Nanobody variants against dihydrofolate reductase

The surface this nanobody covered on dihydrofolate reductase was a cleft, with strands for a floor and helices and loops for its walls and rim.

Target sequence: MYHSTQVNLIAAVAKNRAIGYQNQLLFHIEADLKRFKALTLHHPIIMGRHTFLSLPHGPLPQRRNIVLSQTVPAFDGCEVATSLEAALQLCAHAPEVFIIGGASVYQQAMPFADKLYLTEVDVTSKQADAFFPPFTDWVLTNHEHFPKTSTLPTFSFNIYEK

Starting nanobody: QVQLQESGGGLVQPGGSLRLSCAASGFTFGDHMMSWVRQAPGEGREWVSGINAAGSVTDYADSVKGRFTIARDNVKNTLYLLMDSLKSDDTAVYYCAKHNALTIYADGPIIDSWGQGTQVTVSS

The two are predicted to dock like this:
């Protein structure tokens, strides 16, 4: 919670909380992309500049896109904040906000977080170099399991609450 | 097989300009964020600039902002770096770097492939 705003983190993670590494951890999961849109639509989204750069077509439509940057004062179609707390203050009138990455922003947001929307993909990589923060004291409140297919590993949509 | 071939490096005087190119093959170029990364002698690798898949969003390290311009041509599968107002500090091997296509949740998509690099030397 940040004042009266619910703070949500949304991420896709591998078994060891890995959120980034080569090909095997970073599947195109159509169901996850649809879920991401359904959850975030019409809510503010907060991201680091490198996460913003990863958006193939720039800012996501029908959402306030807030990018964290100390060095770039503006990105077209976005609001820019110099810190996470400044970004959360921009969202003061919103009932909820979504933190969409990356690893540093997730880590900074954990003290404020109310819900974790995690897509947990059943793969392990020994070569991951970015990780979602530990969430050992969080309670699983929703679980939806998807078995392995010829094109996709086993994964689950999980919601955690404190 | 992913291949990234850099070209356009060379020796240049301070204040001069160079245009680097990176020819890409072995993957769908237009689906991937791309970056330039440089490594000076005895230094670690320094991220220089990045561009999203569509080419609509760019970003730069503070050390090059206002002097360097990143661009891409998704028809020719080529990444570019226009370097103006070059300084001795810009002397490095410059690498074209491919990011994976799929992560919108991380600190940007991970670099999964590198080119061989092209040497840029700003006078002596």
């Amino acid at each position: 919670m940040y004042h009266s705003t619910q703070v949500n983190l949304i991420a896709a993670v591998a078994k060891n909380r890995a959120i980034g590494y080569q090909n095997q951890l970073l599947f195109h999961i159509e169901a996850d992309l649809k879920r991401f849109k359904a959850l975030t639509l019409h809510h503010p989204i907060i991201m680091g500049r490198h996460t913003f750069l990863s958006l193939p077509h720039g800012p996501l439509p029908q959402r306030r896109n807030i990018v964290l940057s100390q060095t770039v004062p503006a990105f077209d179609g976005c609001e820019v904040a110099t810190s996470l707390e400044a970004a959360l203050q921009l969202c003061a009138h919103a009932p909820e906000v979504f933190i969409i990455g990356g690893a540093s922003v997730y880590q900074q947001a954990m003290p404020f977080a109310d819900k974790l929307y995690l897509t947990e993909v059943d793969v392990t990589s020994k070569q991951a170099d970015a990780f979602f923060p530990p969430f050992t004291d969080w309670v699983l409140t929703n679980h939806e399991h998807f078995p392995k297919t010829s094109t996709l590993p086993t994964f689950s949509f999980n919601i955690y609450e404190k | 097989q992913v291949q990234l071939q850099e070209s356009g490096g060379g020796l240049v005087q301070p204040g001069g300009s160079l245009r680097l190119s990176c020819a890409a093959s072995g993957f769908t170029f237009g689906d991937h964020m791309m970056s330039w990364v440089r490594q000076a002698p005895g230094e670690g690798r320094e991220w220089v600039s990045g561009i999203n898949a569509a080419g609509s969003v760019t970003d730069y390290a503070d050390s090059v902002k206002g002097r360097f311009t990143i661009a891409r041509d998704n028809v020719k599968n080529t990444l570019y770096l226009l370097m103006d107002s070059l300084k001795s500090d810009d002397t490095a091997v410059y690498y074209c770097a491919k990011h994976n296509a799929l992560t919108i949740y991380a600190d940007g998509p991970i670099i999964d492939s590198w080119g061989q690099g092209t040497q840029v030397t700003v006078s002596s």

In the starting model, CDR3 reached into the cleft while CDR2 lay along the rim, around target residues Phe52 to His57. Numbering is sequential along each chain and follows no antibody scheme. Every structure here was predicted, and every verdict on binding was computed from those interfaces rather than measured. Each variant was compared with the best design up to that point, called the parent sequence.

1. I51R replaced a CDR2 isoleucine that only grazed target Leu53. The variant ranked far lower, and no reliable binding pose emerged. So light a contact hardly explained this, though Ile51 may have supported the loop from within.

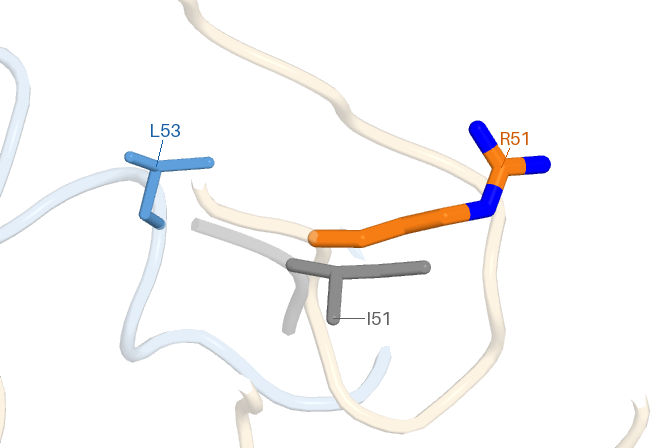
I51R near target Leu53, with the old side chain gray, the new one orange and target residues blue. Each close-up shows one of several predicted models, with close polar atoms joined by dashes; some don't hold up in repeat predictions, and the text doesn't count them.

2. M33T+N52Y changed a CDR1 methionine resting on target Leu53 and a CDR2 asparagine hydrogen-bonded to the backbone of target Leu55 and Pro56. The predicted loss was large. The nanobody could not be placed with confidence, and either substitution might have been responsible.

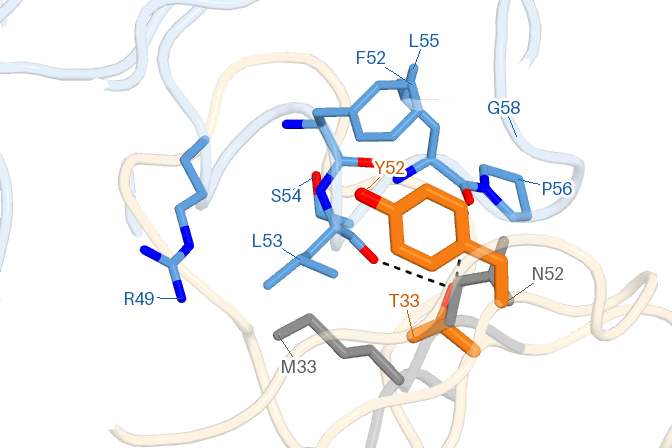
M33T+N52Y beside target Phe52 through Pro56.

3. S56N altered a CDR2 serine that brushed target His57 and Gly58. It was predicted to strengthen binding, and the variant became the parent sequence. Asn56 formed a hydrogen bond to the backbone of target His57, probably because its amide reached farther than the serine hydroxyl.

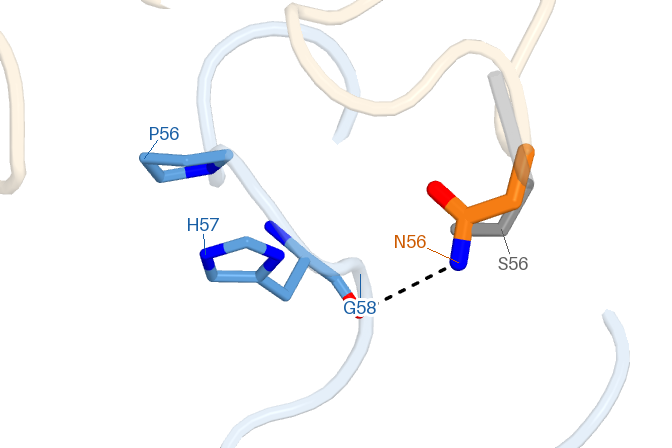
S56N with target Pro56, His57 and Gly58.

4. N56W+A106V exchanged that asparagine, along with a CDR3 alanine whose backbone bonded to target Thr51. The pair was expected to reduce affinity sharply and gave no dependable pose. Loss of the His57 bond and crowding near Thr51 were both plausible causes.

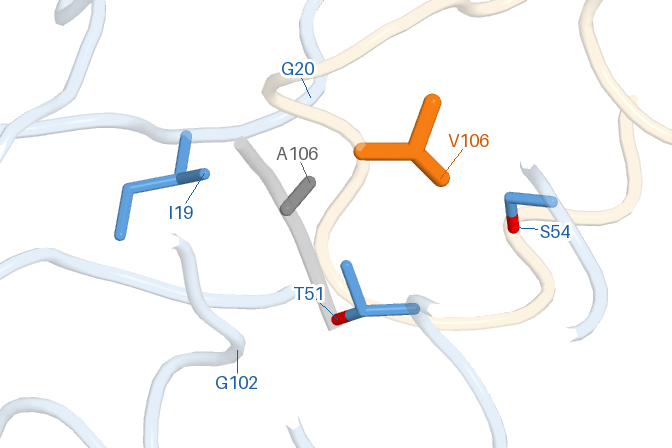
A106V among target Ile19, Thr51, Ser54 and Gly102.

5. V57P+N100Y replaced a CDR2 valine lying against target Phe52 and Leu53, and a CDR3 asparagine bonded to the backbone of target Tyr21. This variant fell far down the ranking, with its placement unresolved. Proline may have distorted CDR2, but its effect could not be separated from the tyrosine's.

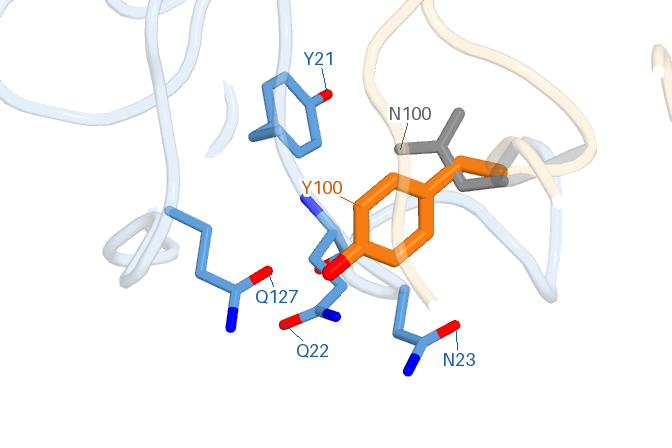
N100Y near target Tyr21, Gln22 and Asn23, with the variant laid onto the parent's pose.

6. L102W+Y105G changed CDR3, where Leu102 had no consistent partner in the parent sequence. Tyr105 nestled against target Ile10, Ala11, Ala12 and Phe36, and hydrogen-bonded to target Asp32 and, through its backbone, Tyr106. The result was a predicted gain, and both substitutions were kept. Trp102 bonded to target Ser54 and leaned on it and Leu55. Gly105 made only glancing contacts, but binder Ile104 now met target Ala11 and Asp32. Removing the tyrosine apparently let its neighbour settle into the cleft, although Y105G was never tested alone.

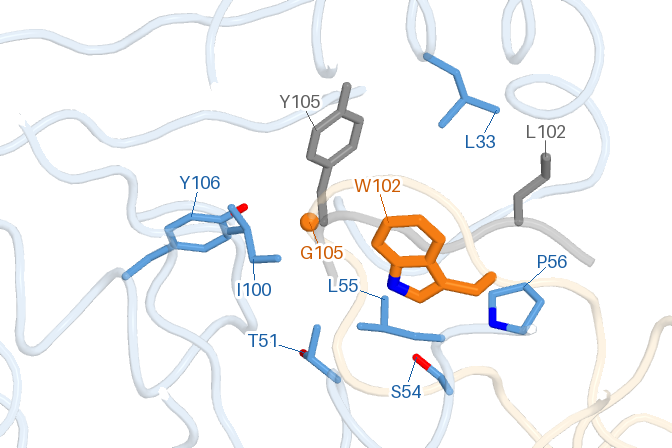
L102W+Y105G with target Ser54, Leu55, Ile100 and Tyr106.

7. N100P removed an asparagine that by now only skimmed target Tyr21. The ranking was essentially unchanged, so the parent sequence stayed. Proline found no lasting partner. Binder Trp102 and Ile110 picked up target Phe36 and Gly20, respectively, while the Trp102 hydrogen bond and Pro109 packing with target Ser54 disappeared, perhaps an even trade.

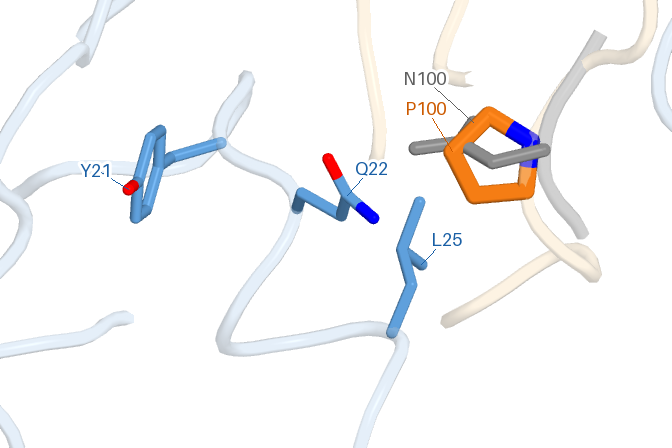
N100P near target Tyr21, Gln22 and Leu25.

8. A53Y enlarged a CDR2 alanine that sat against target Pro56. Binding was predicted to weaken greatly, and no convincing complex formed. A space suited to a methyl group probably could not take an aromatic ring.

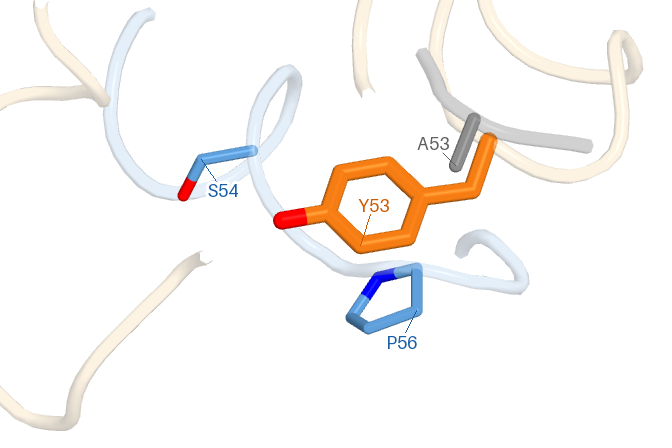
A53Y beside target Ser54 and Pro56.

9. G108Y put a side chain on a CDR3 glycine in faint contact with target His50, Thr51 and Ser54. It ranked about level with the parent sequence and was not kept. The ring lay against target His50 and Leu53, so there seemed to be room here, but little reward for filling it.

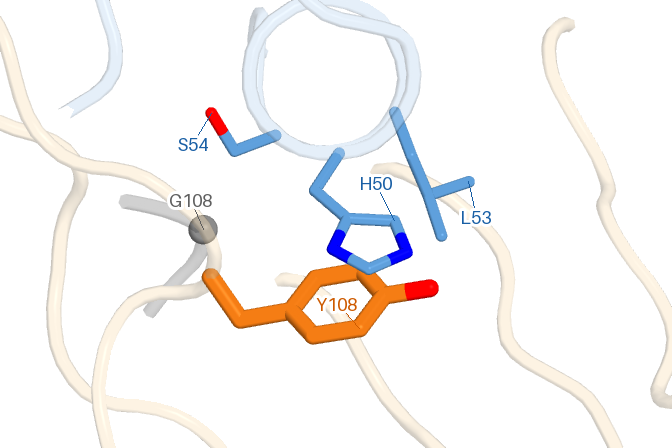
G108Y with target His50, Leu53 and Ser54.

10. D107E lengthened a CDR3 aspartate that touched target Gly102 and Ala103 and bonded to the latter's backbone. Predicted affinity scarcely moved, and the aspartate stayed. Glutamate preserved that bond and reached target Ala130, while binder Trp102 lost its bond to target Ser54. Either acid apparently could accept the backbone hydrogen bond.

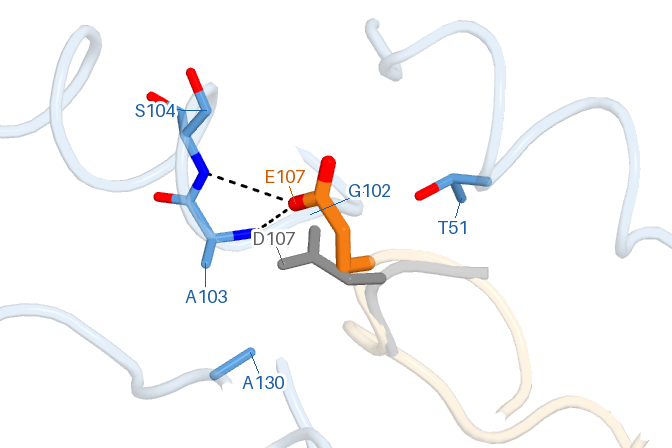
D107E near target Gly102, Ala103 and Ala130.

11. W102N took away the tryptophan that engaged target Ser54 and Leu55. The variant ranked lower. Asn102 merely brushed target Gln22, and binder Ile104 lost contact with target Ala11. This suggested that the large ring mattered in its own right, supplying packing that a small amide could not.

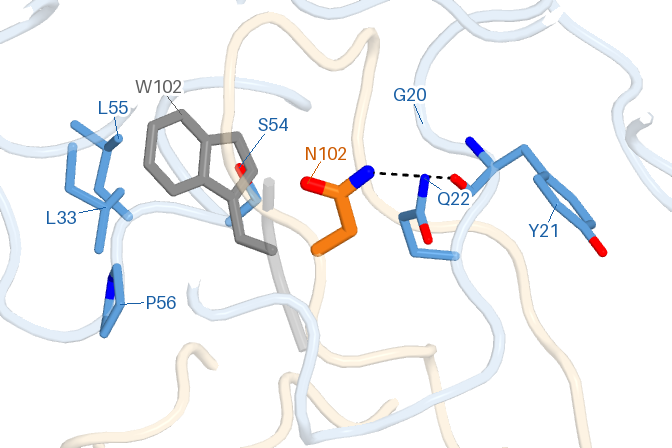
W102N with target Gln22, Ser54, Leu55 and Pro56.

12. N52F changed only the CDR2 asparagine, here bonded to the backbone of target Leu55. A steep predicted loss followed, with no trustworthy pose. Phenylalanine is bulkier and its side chain cannot donate a hydrogen bond, and either feature could have unseated the loop.

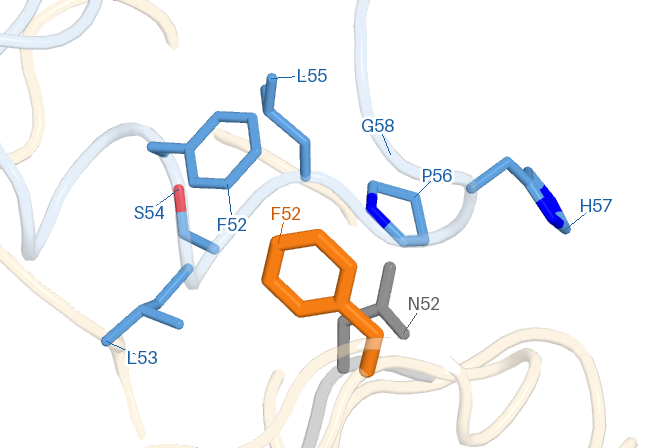
N52F along target Phe52 through Gly58.

13. N52D+G105P altered the same asparagine and the glycine that lightly touched target Ile19, Ile100, Gly101, Gly102 and Tyr106. The combination was expected to reduce affinity severely, and its position on the target was uncertain. Aspartate matches asparagine in size but lacks its donor, while proline stiffens the backbone and removes its NH. Either could have done the damage.

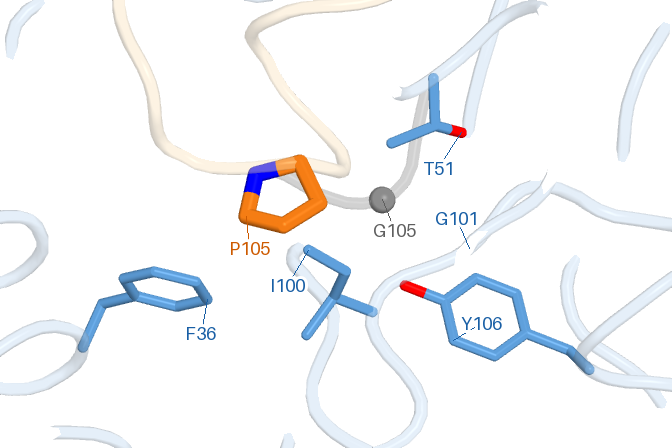
G105P among target Phe36, Ile100, Gly101 and Tyr106.

14. W102L+I104K replaced the tryptophan at target Ser54 and Leu55, and an isoleucine tucked against target Ala11, Asp32, Leu33 and Phe36. It was predicted to weaken binding. Leu102 rested on target Gln22, while Lys104 stayed against target Phe36 and formed a salt bridge with Asp32. That charge pair seemingly did not repay the packing lost across both positions.

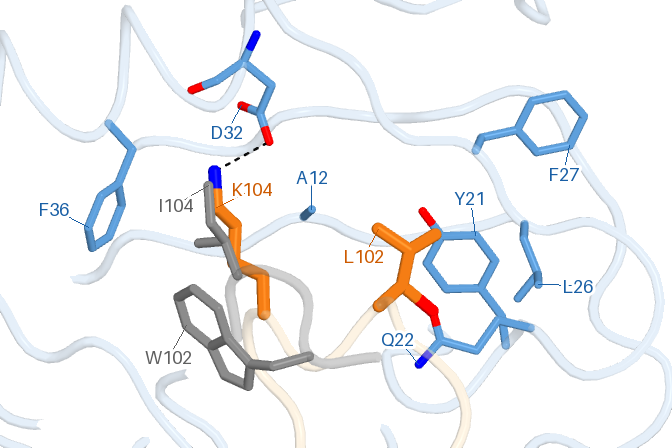
W102L+I104K with target Gln22, Asp32 and Phe36.

15. A101R changed a CDR3 alanine with no regular target contact. It was expected to enhance affinity and entered the parent sequence. Arg101 itself only grazed target His28. Nearby, however, binder Trp102 gained target Phe36, Ile104 gained target Ile10, and Gly105 made a main-chain hydrogen bond with target Ile100. The benefit may therefore have come indirectly, through the seating of the loop.

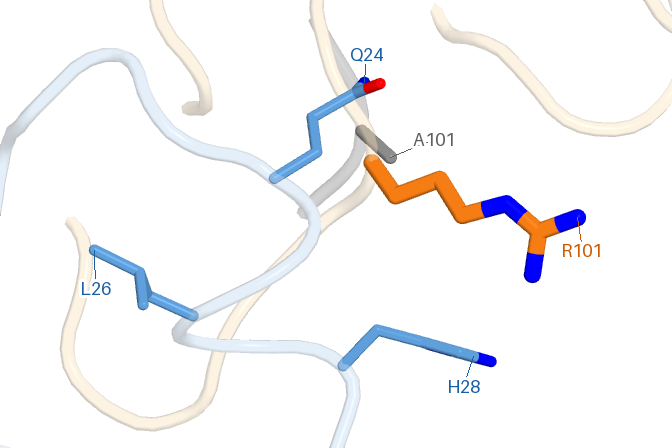
A101R near target Gln24, Leu26 and His28.

16. N100P was tried in this new background, where the asparagine skirted target Tyr21 and Gln24. It made no appreciable difference to the ranking and was left out. Proline brushed target Tyr21 and Gln22. Binder Asp107 and Ile110 gained packing on target Ala103 and Gly20, respectively, but Asp107 lost its bond to target Gly102 and Pro109 left target Ser54. The asparagine side chain again looked dispensable.

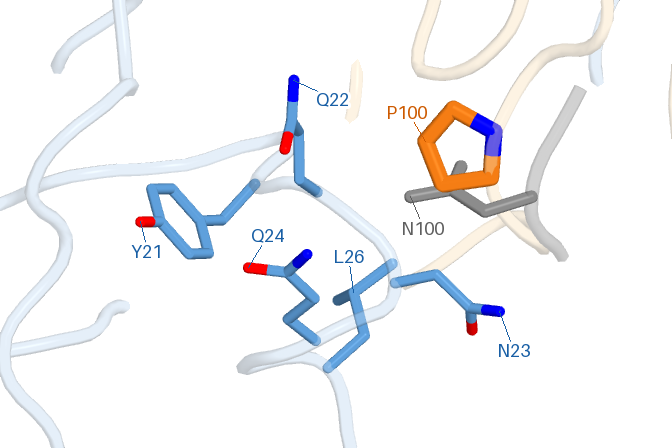
N100P beside target Tyr21, Gln22 and Gln24.

The best design overall was variant 15, which carried S56N+A101R+L102W+Y105G. It ranked far higher than the start, and its interface was predicted with confidence.

Final nanobody: QVQLQESGGGLVQPGGSLRLSCAASGFTFGDHMMSWVRQAPGEGREWVSGINAAGNVTDYADSVKGRFTIARDNVKNTLYLLMDSLKSDDTAVYYCAKHNRWTIGADGPIIDSWGQGTQVTVSS

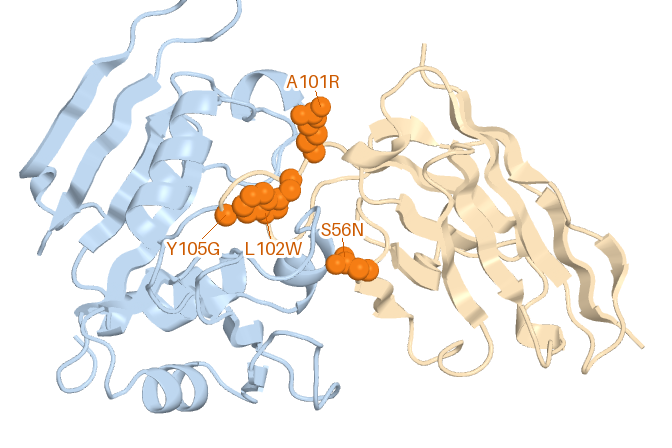
The final complex, with the target pale blue, the binder pale orange and side chains that differ from the start as orange spheres.

What did this target want from a binder? In the cleft, the predictions favored hydrophobic packing from CDR3: a large aromatic at binder position 102, against target Phe36 and Ser54 to Pro56, and an aliphatic residue at 104, against target Ile10, Ala11, Leu33 and Phe36. Glycine at binder position 105 suited that arrangement, though 104 and 105 were only ever changed alongside other positions. Arginine at 101 helped, apparently indirectly, whereas proline at 100, a longer acid at 107 and tyrosine at 108 offered no advantage.

At the rim, the predictions favored compact CDR2 residues, with asparagines at 52 and 56 bonding to the target backbone and alanine at 53 against target Pro56. Binder Met33 and Val57 covered target Leu53, and binder Asp59 paired with target Arg49, although their individual worth went untested. The changes to avoid were aromatic rings at binder positions 52 and 53, arginine at 51 and a small polar residue at 102. Proline at 57 or 105 and lysine at 104 were also suspect, on the weaker evidence of paired substitutions.